# A nanobody against a putative zinc ribbon protein

The surface covered by this nanobody had two parts: a largely nonpolar helical face with polar residues at its rim, and a stretch of loops near the N-terminus. It belonged to a putative zinc ribbon domain-containing protein from unclassified Bacteroidota.

Target sequence: MEKQICQSCGITLTEENKGLNADKSQNEEYCHYCFNYGEFTEPKMTLDLQIKKLSEMAISNFNLSEDEALTMAKKTLPKLKRWQH

Starting nanobody: QVQLVESVGGLVQPGDSLRLSCAASGPTDDVLAYAWFRQVPGKEREFVSHILFNGKTAYADSVEGRFTISRDSAKRTVYLQMNTLAPEDTAAYYCAARYNVYQSPRRPANVDSWGQGTLVTVSS

A model of the two together, with the target as the first chain:
């Protein structure tokens, strides 16, 4: 079974980290860090700020350099549903 | 999604070497990391190694210095060279792919696509 990813931050969705819709059912597109109770947790988040935030996670968890983490996030995050206008 | 097919494993003696390969097909341009995990019956899959899109690698402490992960992008293939094999290396080995490198590489739950697995047996 193929795994889904959060359409705001790109992490893998699990039964434990899915966000909630307004009716408290599980949201299948966003994780609970980005979306809860029918709303984005950081509604003023921008793509540039999300790139910076997730680059810091990649550095911490994979020991990437700052340039490598930024390059990866700039390649991957703009493709996610939240950031496509 | 990416499909992953591991090479046939084998039965070897302690001290022997064995090389596994994993052929990737489908939308491989979206893959940011390939990894190997292994599983002894009755236990959770455990992280063995990964290789990132930029070529950086990491290894579990138990295999560092003995195993080497590599990839050939032109052949869309990932390899695991296993040297100095010991009976405790006996396991099913799984190729894995990830579309993100944000959450911990060591948790099987964070893997996006799995191969079917291949058995490696190191006799006692």
């Amino acid at each position: 079974m193929e795994k889904q990813i959060c359409q705001s931050c790109g992490i893998t969705l699990t039964e434990e980290n899915k966000g909630l819709n307004a009716d408290k059912s599980q949201n299948e597109e966003y994780c609970h860090y980005c979306f809860n109770y029918g709303e984005f947790t950081e509604p003023k988040m921008t793509l540039d700020l999300q790139i910076k935030k997730l680059s810091e996670m990649a550095i911490s968890n994979f020991n990437l350099s700052e340039d490598e983490a930024l390059t990866m996030a700039k390649k991957t995050l703009p493709k996610l549903k939240r950031w496509q206008h | 999604q990416v499909q992953l097919v591991e090479s046939v494993g084998g039965l070897v003696q302690p001290g022997d070497s064995l090389r596994l390969s994993c052929a990737a097909s489908g939308p491989t341009d979206d893959v940011l990391a390939y990894a190997w995990f292994r599983q002894v019956p009755g236990k959770e899959r455990e992280f063995v190694s990964h290789i990132l899109f930029n070529g950086k690698t990491a290894y579990a402490d138990s295999v560092e210095g003995r195993f080497t992960i590599s990839r050939d992008s032109a052949k869309r293939t990932v390899y695991l060279q296993m040297n100095t094999l010991a009976p405790e290396d006996t396991a099913a080995y799984y190729c894995a792919a990830r579309y993100n490198v944000y959450q911990s590489p060591r948790r099987p739950a964070n893997v996006d696509s799995w191969g079917q697995g291949t058995l490696v047996t190191v006799s006692s």

All structures and outcomes here were computed, with designs judged at the modelled interface, and none was measured. Numbering runs sequentially along each chain rather than by an antibody scheme. Replacements were always in the binder, and each variant was built on the running best.

## CDR2 and the base of CDR3

The first variant was F53W+N110L. Binder F53 in CDR2 had rested against target L64 and M72, while N110 in CDR3 only grazed target T12. The variant was predicted to far outperform the starting design and became the running best. W53 kept the contact with target L64, and L110 settled against target T12. Added nonpolar surface may have helped, though neither replacement could be credited alone.

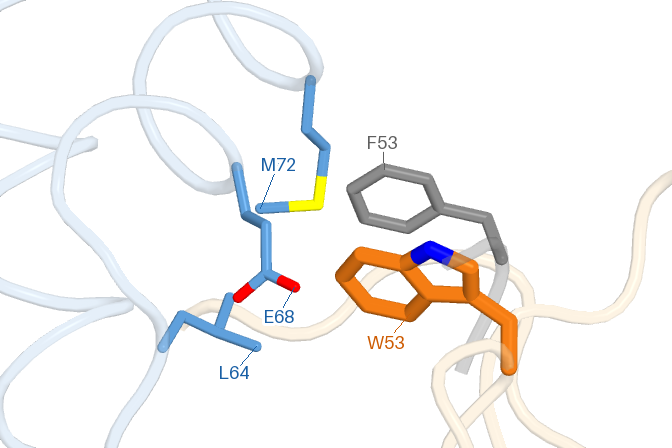
F53W beside target L64, E68 and M72, with the old side chain gray, the new one orange and target residues blue. Dashes in these pictures mark polar contacts in a single prediction; a bond that most other predictions lack is treated as absent in the text.

D112N changed a CDR3 aspartate that now only brushed target K3. Predicted target engagement improved greatly, and the replacement was carried forward. N112 hydrogen-bonded to the backbone of target K3 and to target T12, while binder Y99 and N100 gained bonds to target E2 and G10. An amide can donate hydrogen bonds where a carboxylate cannot, and removing a negative charge near target E2 may also have helped.

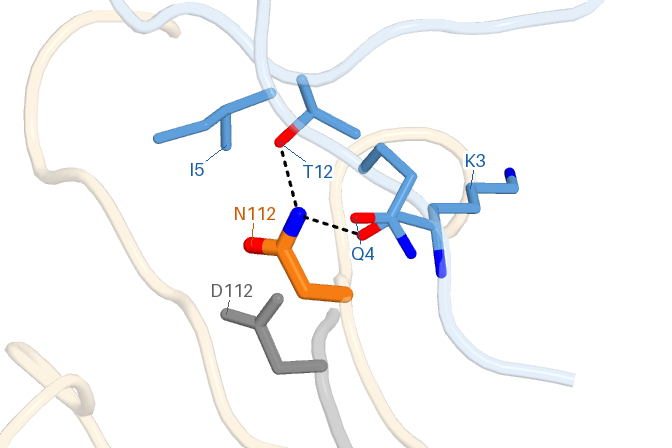
D112N with target K3, Q4, I5 and T12.

## The helical face around target F62

P105F replaced a CDR3 proline lying against target N61 and F62. Binding was predicted to be far worse than that of the running best. F105 still met target F62, but binder H50 and L52 lost it, suggesting that the larger ring crowded its neighbors.

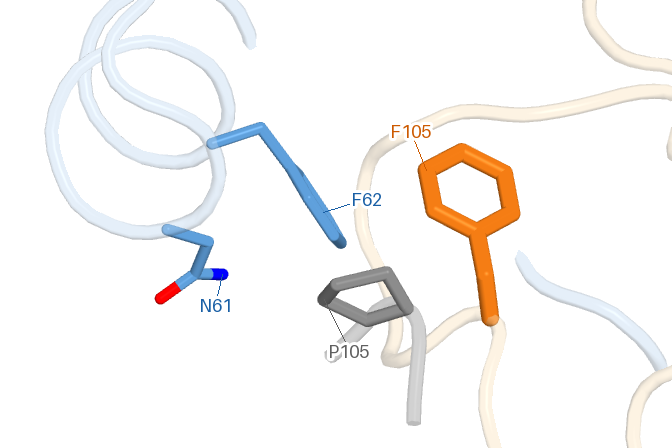
P105F with target N61 and F62.

In L52R+L110N, CDR2 gave up a leucine touching target F62, and CDR3 gave up one that leaned on target T12 and bonded to it through the backbone. This variant was predicted to underperform the running best by a wide margin. R52 reached target L64 and the F62 backbone, but binder H50 and V101 lost contact with F62. N110 kept only the backbone bond. Lost nonpolar contact at either site could have been responsible.

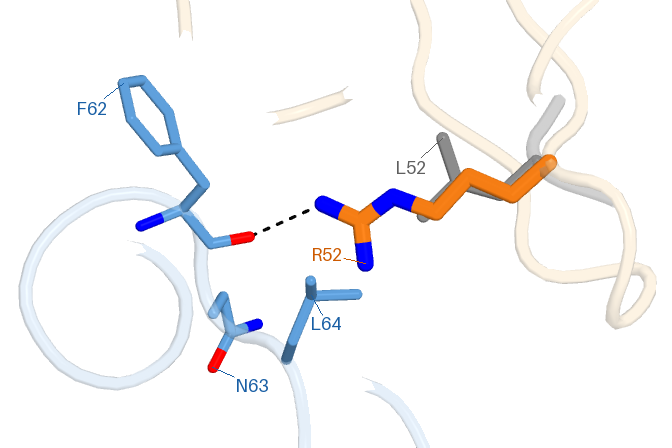
L52R with target F62, N63 and L64.

L52E+R98E replaced the same leucine beside target F62, along with a CDR3 arginine that scarcely reached that residue. Predicted engagement fell sharply. The complex could not be modelled reliably, so the new contacts were unknown, although negative charge would be expected to suit this nonpolar patch poorly.

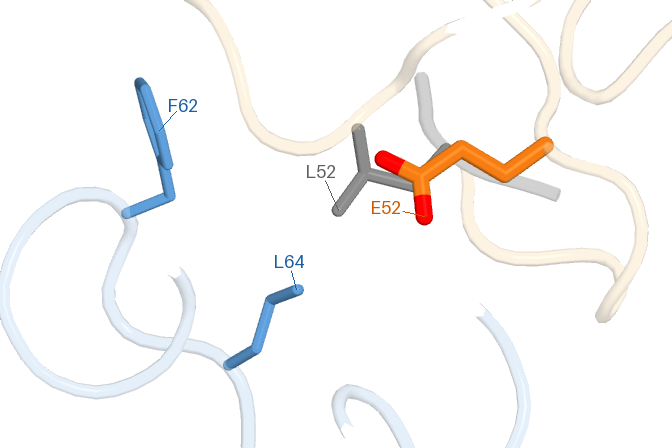
L52E with target F62 and L64.

Y102K changed a CDR3 tyrosine nestled among target G10, L54, M57, M72 and L77, with hydrogen bonds to target T76 and, through its backbone, N61. Predicted binding was much worse than for the running best. No dependable placement of the binder emerged. Lysine probably could not substitute for a ring in surroundings where burying a charge is costly.

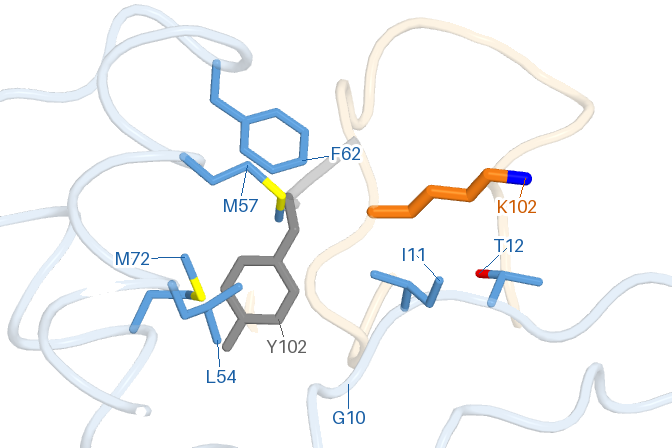
Y102K among target G10, L54, M57, F62 and M72.

N100Y+V101Y altered adjacent CDR3 residues. N100 had hydrogen-bonded to target T12 and the G10 backbone, and V101 had touched target F62 and M72. The pair was predicted to fall far short of the running best. Y101 kept those partners, but Y100 lay against target G10 without the hydrogen bonds, and binder Y102 lost G10. Missing bonds or excess bulk could explain the result.

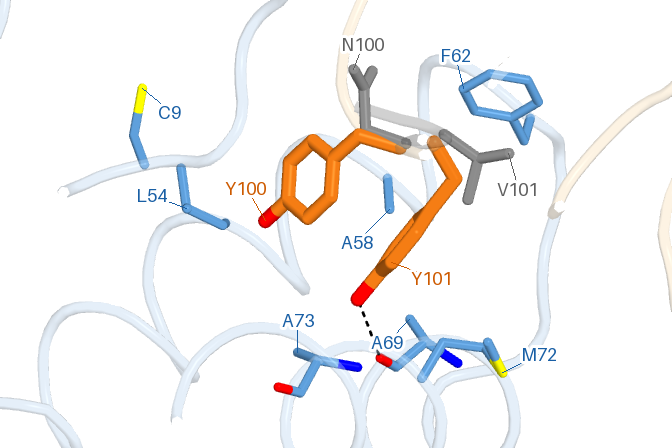
V101Y and N100Y, with target C9, L54, A58, F62 and M72.

P105K returned to the proline against target N61 and F62. Computed engagement was greatly reduced, and the binder's position was too uncertain to assign contacts. Since phenylalanine had also fared badly, proline's compact shape or its restraint of the loop probably mattered.

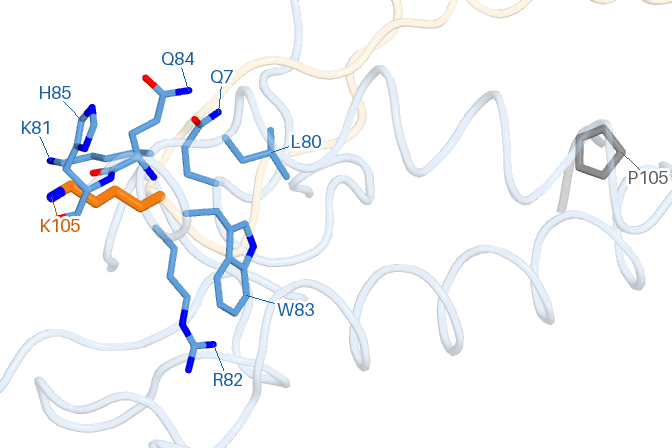
P105K, with the variant laid onto the earlier design's pose and target Q7, L80, K81, R82 and W83 drawn.

## The N-terminal loops and the helical rim

Q103F+N112T replaced a CDR3 glutamine resting on target I11 and the asparagine bonded to target K3 and T12. Binding was predicted to be far worse than that of the running best. F103 still touched target I11. T112 kept the bond to target T12 and the backbone pairing with K3, but lacked asparagine's side-chain bond to the K3 backbone. Threonine may have been too short, though Q103F could also have contributed.

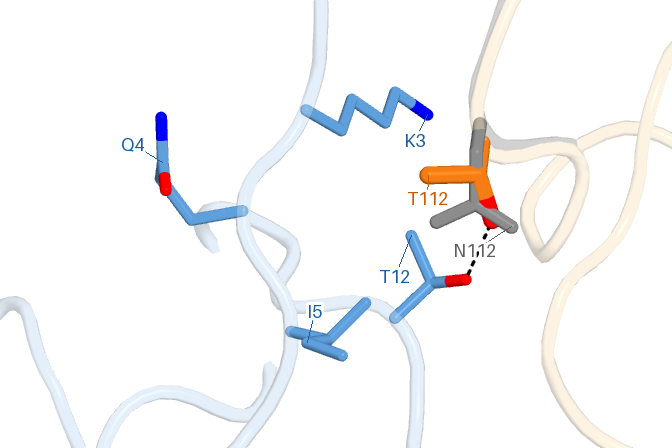
N112T with target K3, Q4, I5 and T12.

L52R was then tried alone, again removing the leucine against target F62. It was predicted to underperform the running best substantially. R52 lay against target L64 instead, and binder H50 lost F62. This replacement was therefore damaging without L110N, probably because it disturbed the nonpolar cluster around target F62.

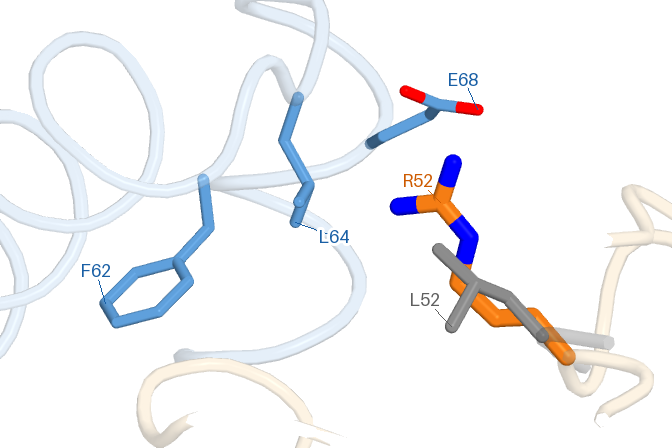
L52R with target F62, L64 and E68.

L52W+N112R changed both that leucine beside target F62 and the asparagine bonded to target K3 and T12. Predicted engagement dropped steeply. W52 kept target F62, and R112 formed a salt bridge with target E2 but lost the bond to T12. Binder Y99 also lost its bond to target E2. The new salt bridge apparently could not offset the disruption from one or both larger side chains.

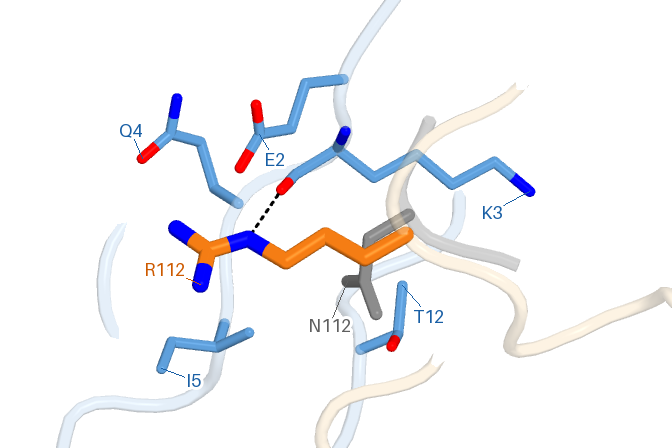
N112R with target E2, K3, I5 and T12.

Y99W+S104A involved a CDR3 tyrosine that touched target E2 and I5 and hydrogen-bonded to E2, plus a serine at the fringe of target N61 and F62. Predicted binding was on par with the running best, which stayed unchanged. W99 covered the same target residues without the bond, and A104 remained peripheral. Both hydroxyl groups seemed dispensable.

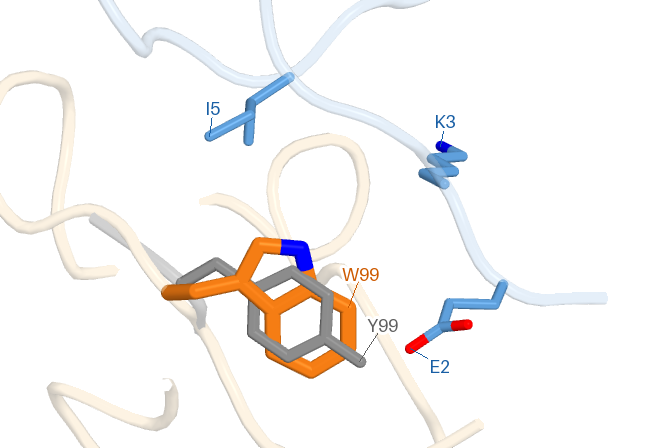
Y99W with target E2, K3 and I5.

K56Q replaced a CDR2 lysine that formed a salt bridge with target E68 and bonded to the target N63 backbone. The variant was predicted to roughly match the running best and was not kept. Q56 bonded to the target F62 backbone instead. Either that bond compensated, or the salt bridge had contributed little, as is common near solvent.

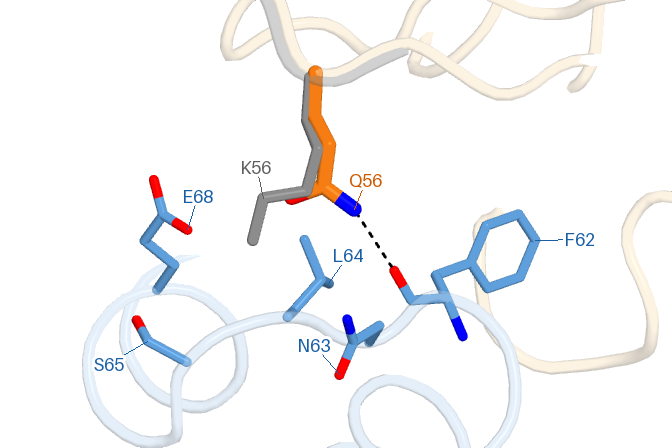
K56Q with target F62, N63, L64 and E68.

L110N+N112Y changed the leucine on target T12 and the asparagine bonded to target K3 and T12. Computed engagement was far below that of the running best. N110 retained only its backbone bond. Y112 touched target K3 and I5 and bonded to the K3 backbone, but lost the backbone pairing and the T12 bond. Both replacements loosened contact with target T12, a plausible shared cause.

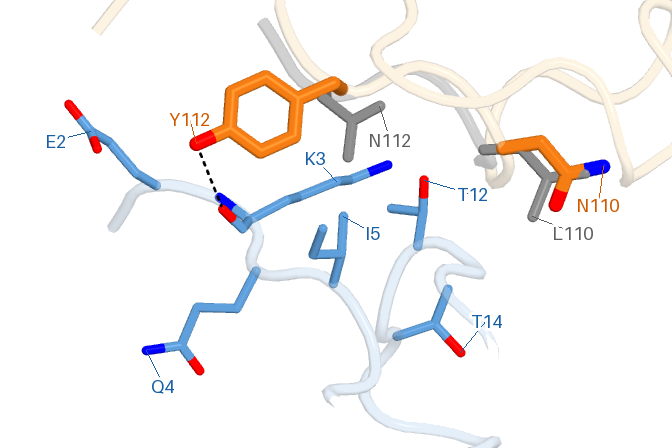
N112Y and L110N with target E2, K3, I5 and T12.

N54A removed a CDR2 amide that hydrogen-bonded to target E68. Binding was predicted to be worse than that of the running best. A54 hardly reached target E68, and binder Y102 lost contact with target T76 and L77. The bond may have helped seat the binder on the helical face.

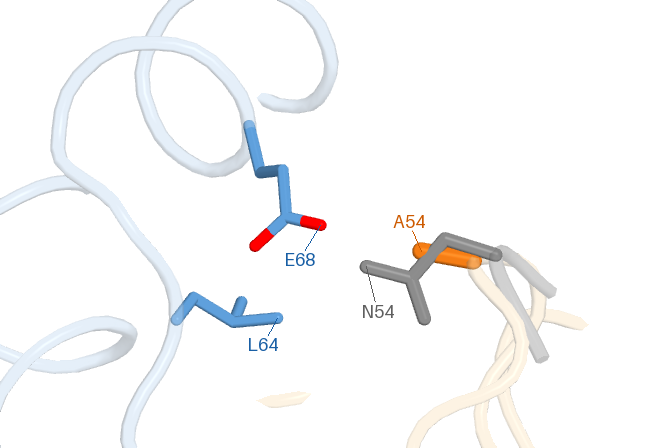
N54A with target L64 and E68.

## Along CDR3

L110G stripped away the side chain lying against target T12. The variant was predicted to underperform the running best by a large margin. G110 made no consistent target contact, and binder Y99 and N100 lost their bonds to target E2 and G10. Leucine probably provided contact while also steadying a loop that glycine left more flexible.

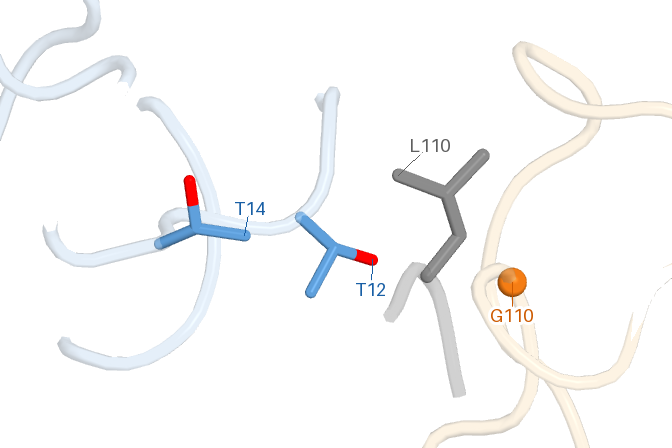
L110G with target T12 and T14.

Y99S+S104T replaced the tyrosine against target E2 and I5 and the serine skimming target N61 and F62. Predicted engagement was reduced relative to the running best. S99 only just reached target I5, while T104 stayed marginal. Given the tolerance for tryptophan, losing the ring at binder position 99 was the likelier cause, though it was not tested alone.

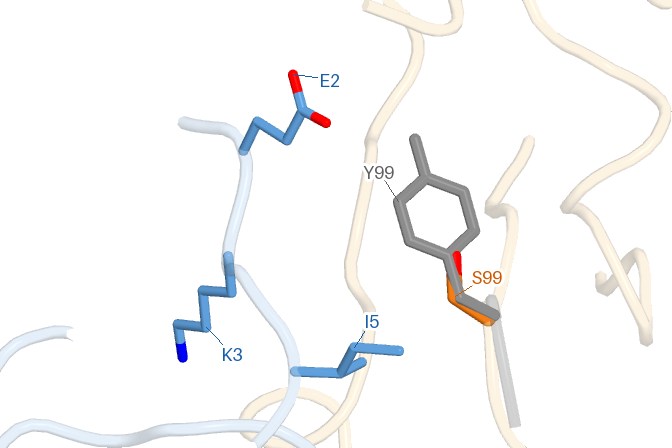
Y99S with target E2, K3 and I5.

R98G+L110N replaced the arginine at the edge of target F62 and the leucine on target T12. Predicted binding was far worse than for the running best. G98 had no lasting contact, and N110 merely grazed target T12. This agreed with the other losses of L110, although added flexibility at position 98 could also have mattered.

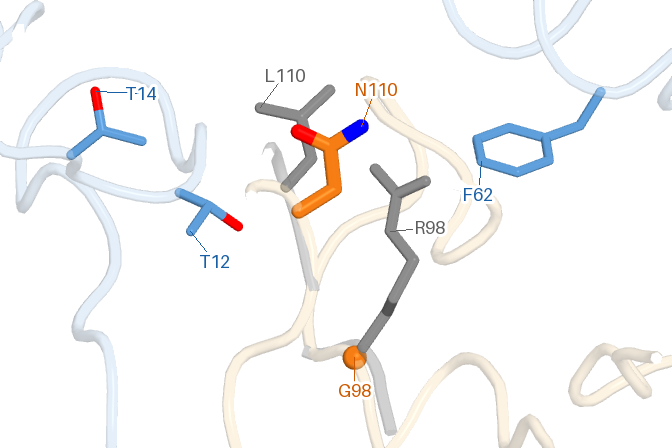
L110N and R98G with target T12, T14 and F62.

Y99F+Y102F removed the hydroxyls of the tyrosines bonded to target E2 and T76, respectively. The variant was predicted to outperform the running best and took its place. Both hydrogen bonds disappeared, but F99 still touched target E2, and F102 stayed among target G10, L54, M72 and L77. Binder V2 and S113 gained bonds to target E2. Phenylalanine may have suited the nonpolar pocket better, but the two replacements were not separated.

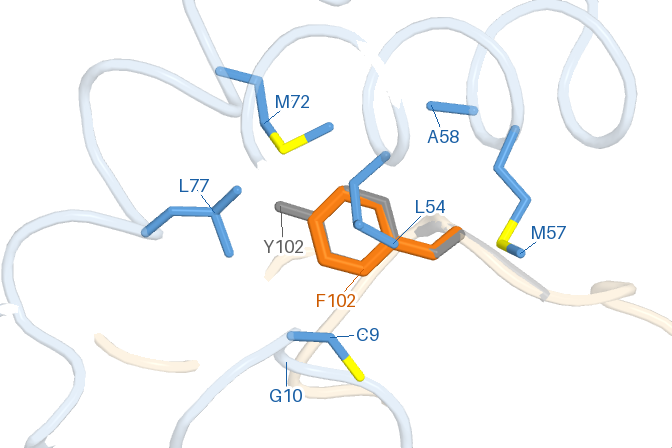
Y102F among target G10, L54, M57, M72 and L77.

The best design overall carried F53W+Y99F+Y102F+N110L+D112N. Its interface was modelled with confidence, and it was predicted to bind far better than the starting nanobody.

Final sequence: QVQLVESVGGLVQPGDSLRLSCAASGPTDDVLAYAWFRQVPGKEREFVSHILWNGKTAYADSVEGRFTISRDSAKRTVYLQMNTLAPEDTAAYYCAARFNVFQSPRRPALVNSWGQGTLVTVSS

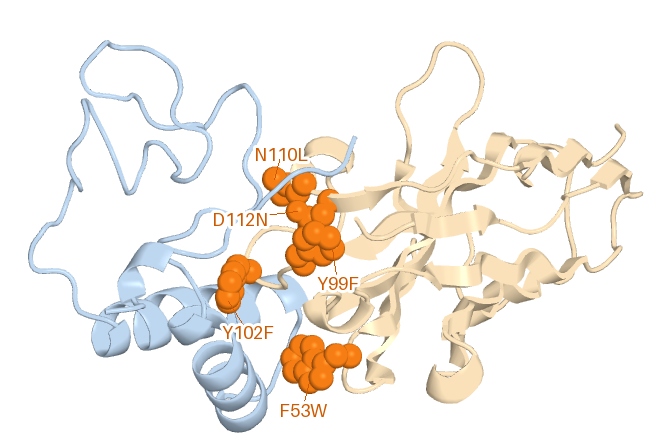
The whole final complex, with the target pale blue, the binder pale orange and side chains that differ from the start as orange spheres.

## What this target wants from a binder

On the helical face, the predictions favored an aromatic ring at binder position 102, among target L54, M72 and L77, with no need for a hydroxyl. Around target F62 they favored compact nonpolar residues, with binder L52, V101 and P105 retained. Binder W53 covered target L64 and M72, though its own contribution was never isolated. At the rim, binder N54 was worth keeping for its bond to target E68, while position 56 accepted lysine or glutamine.

Along the target's N-terminal loops, the predictions favored leucine at binder position 110 against target T12, and a neutral asparagine at 112 bridging target K3 and T12. They also supported an aromatic residue at binder position 99 beside target E2, and keeping binder N100 bonded to target G10 and T12.

The changes to avoid, by these predictions, were charged residues at binder positions 52, 102 and 105, extra bulk around target F62, and loss of the leucine at binder position 110.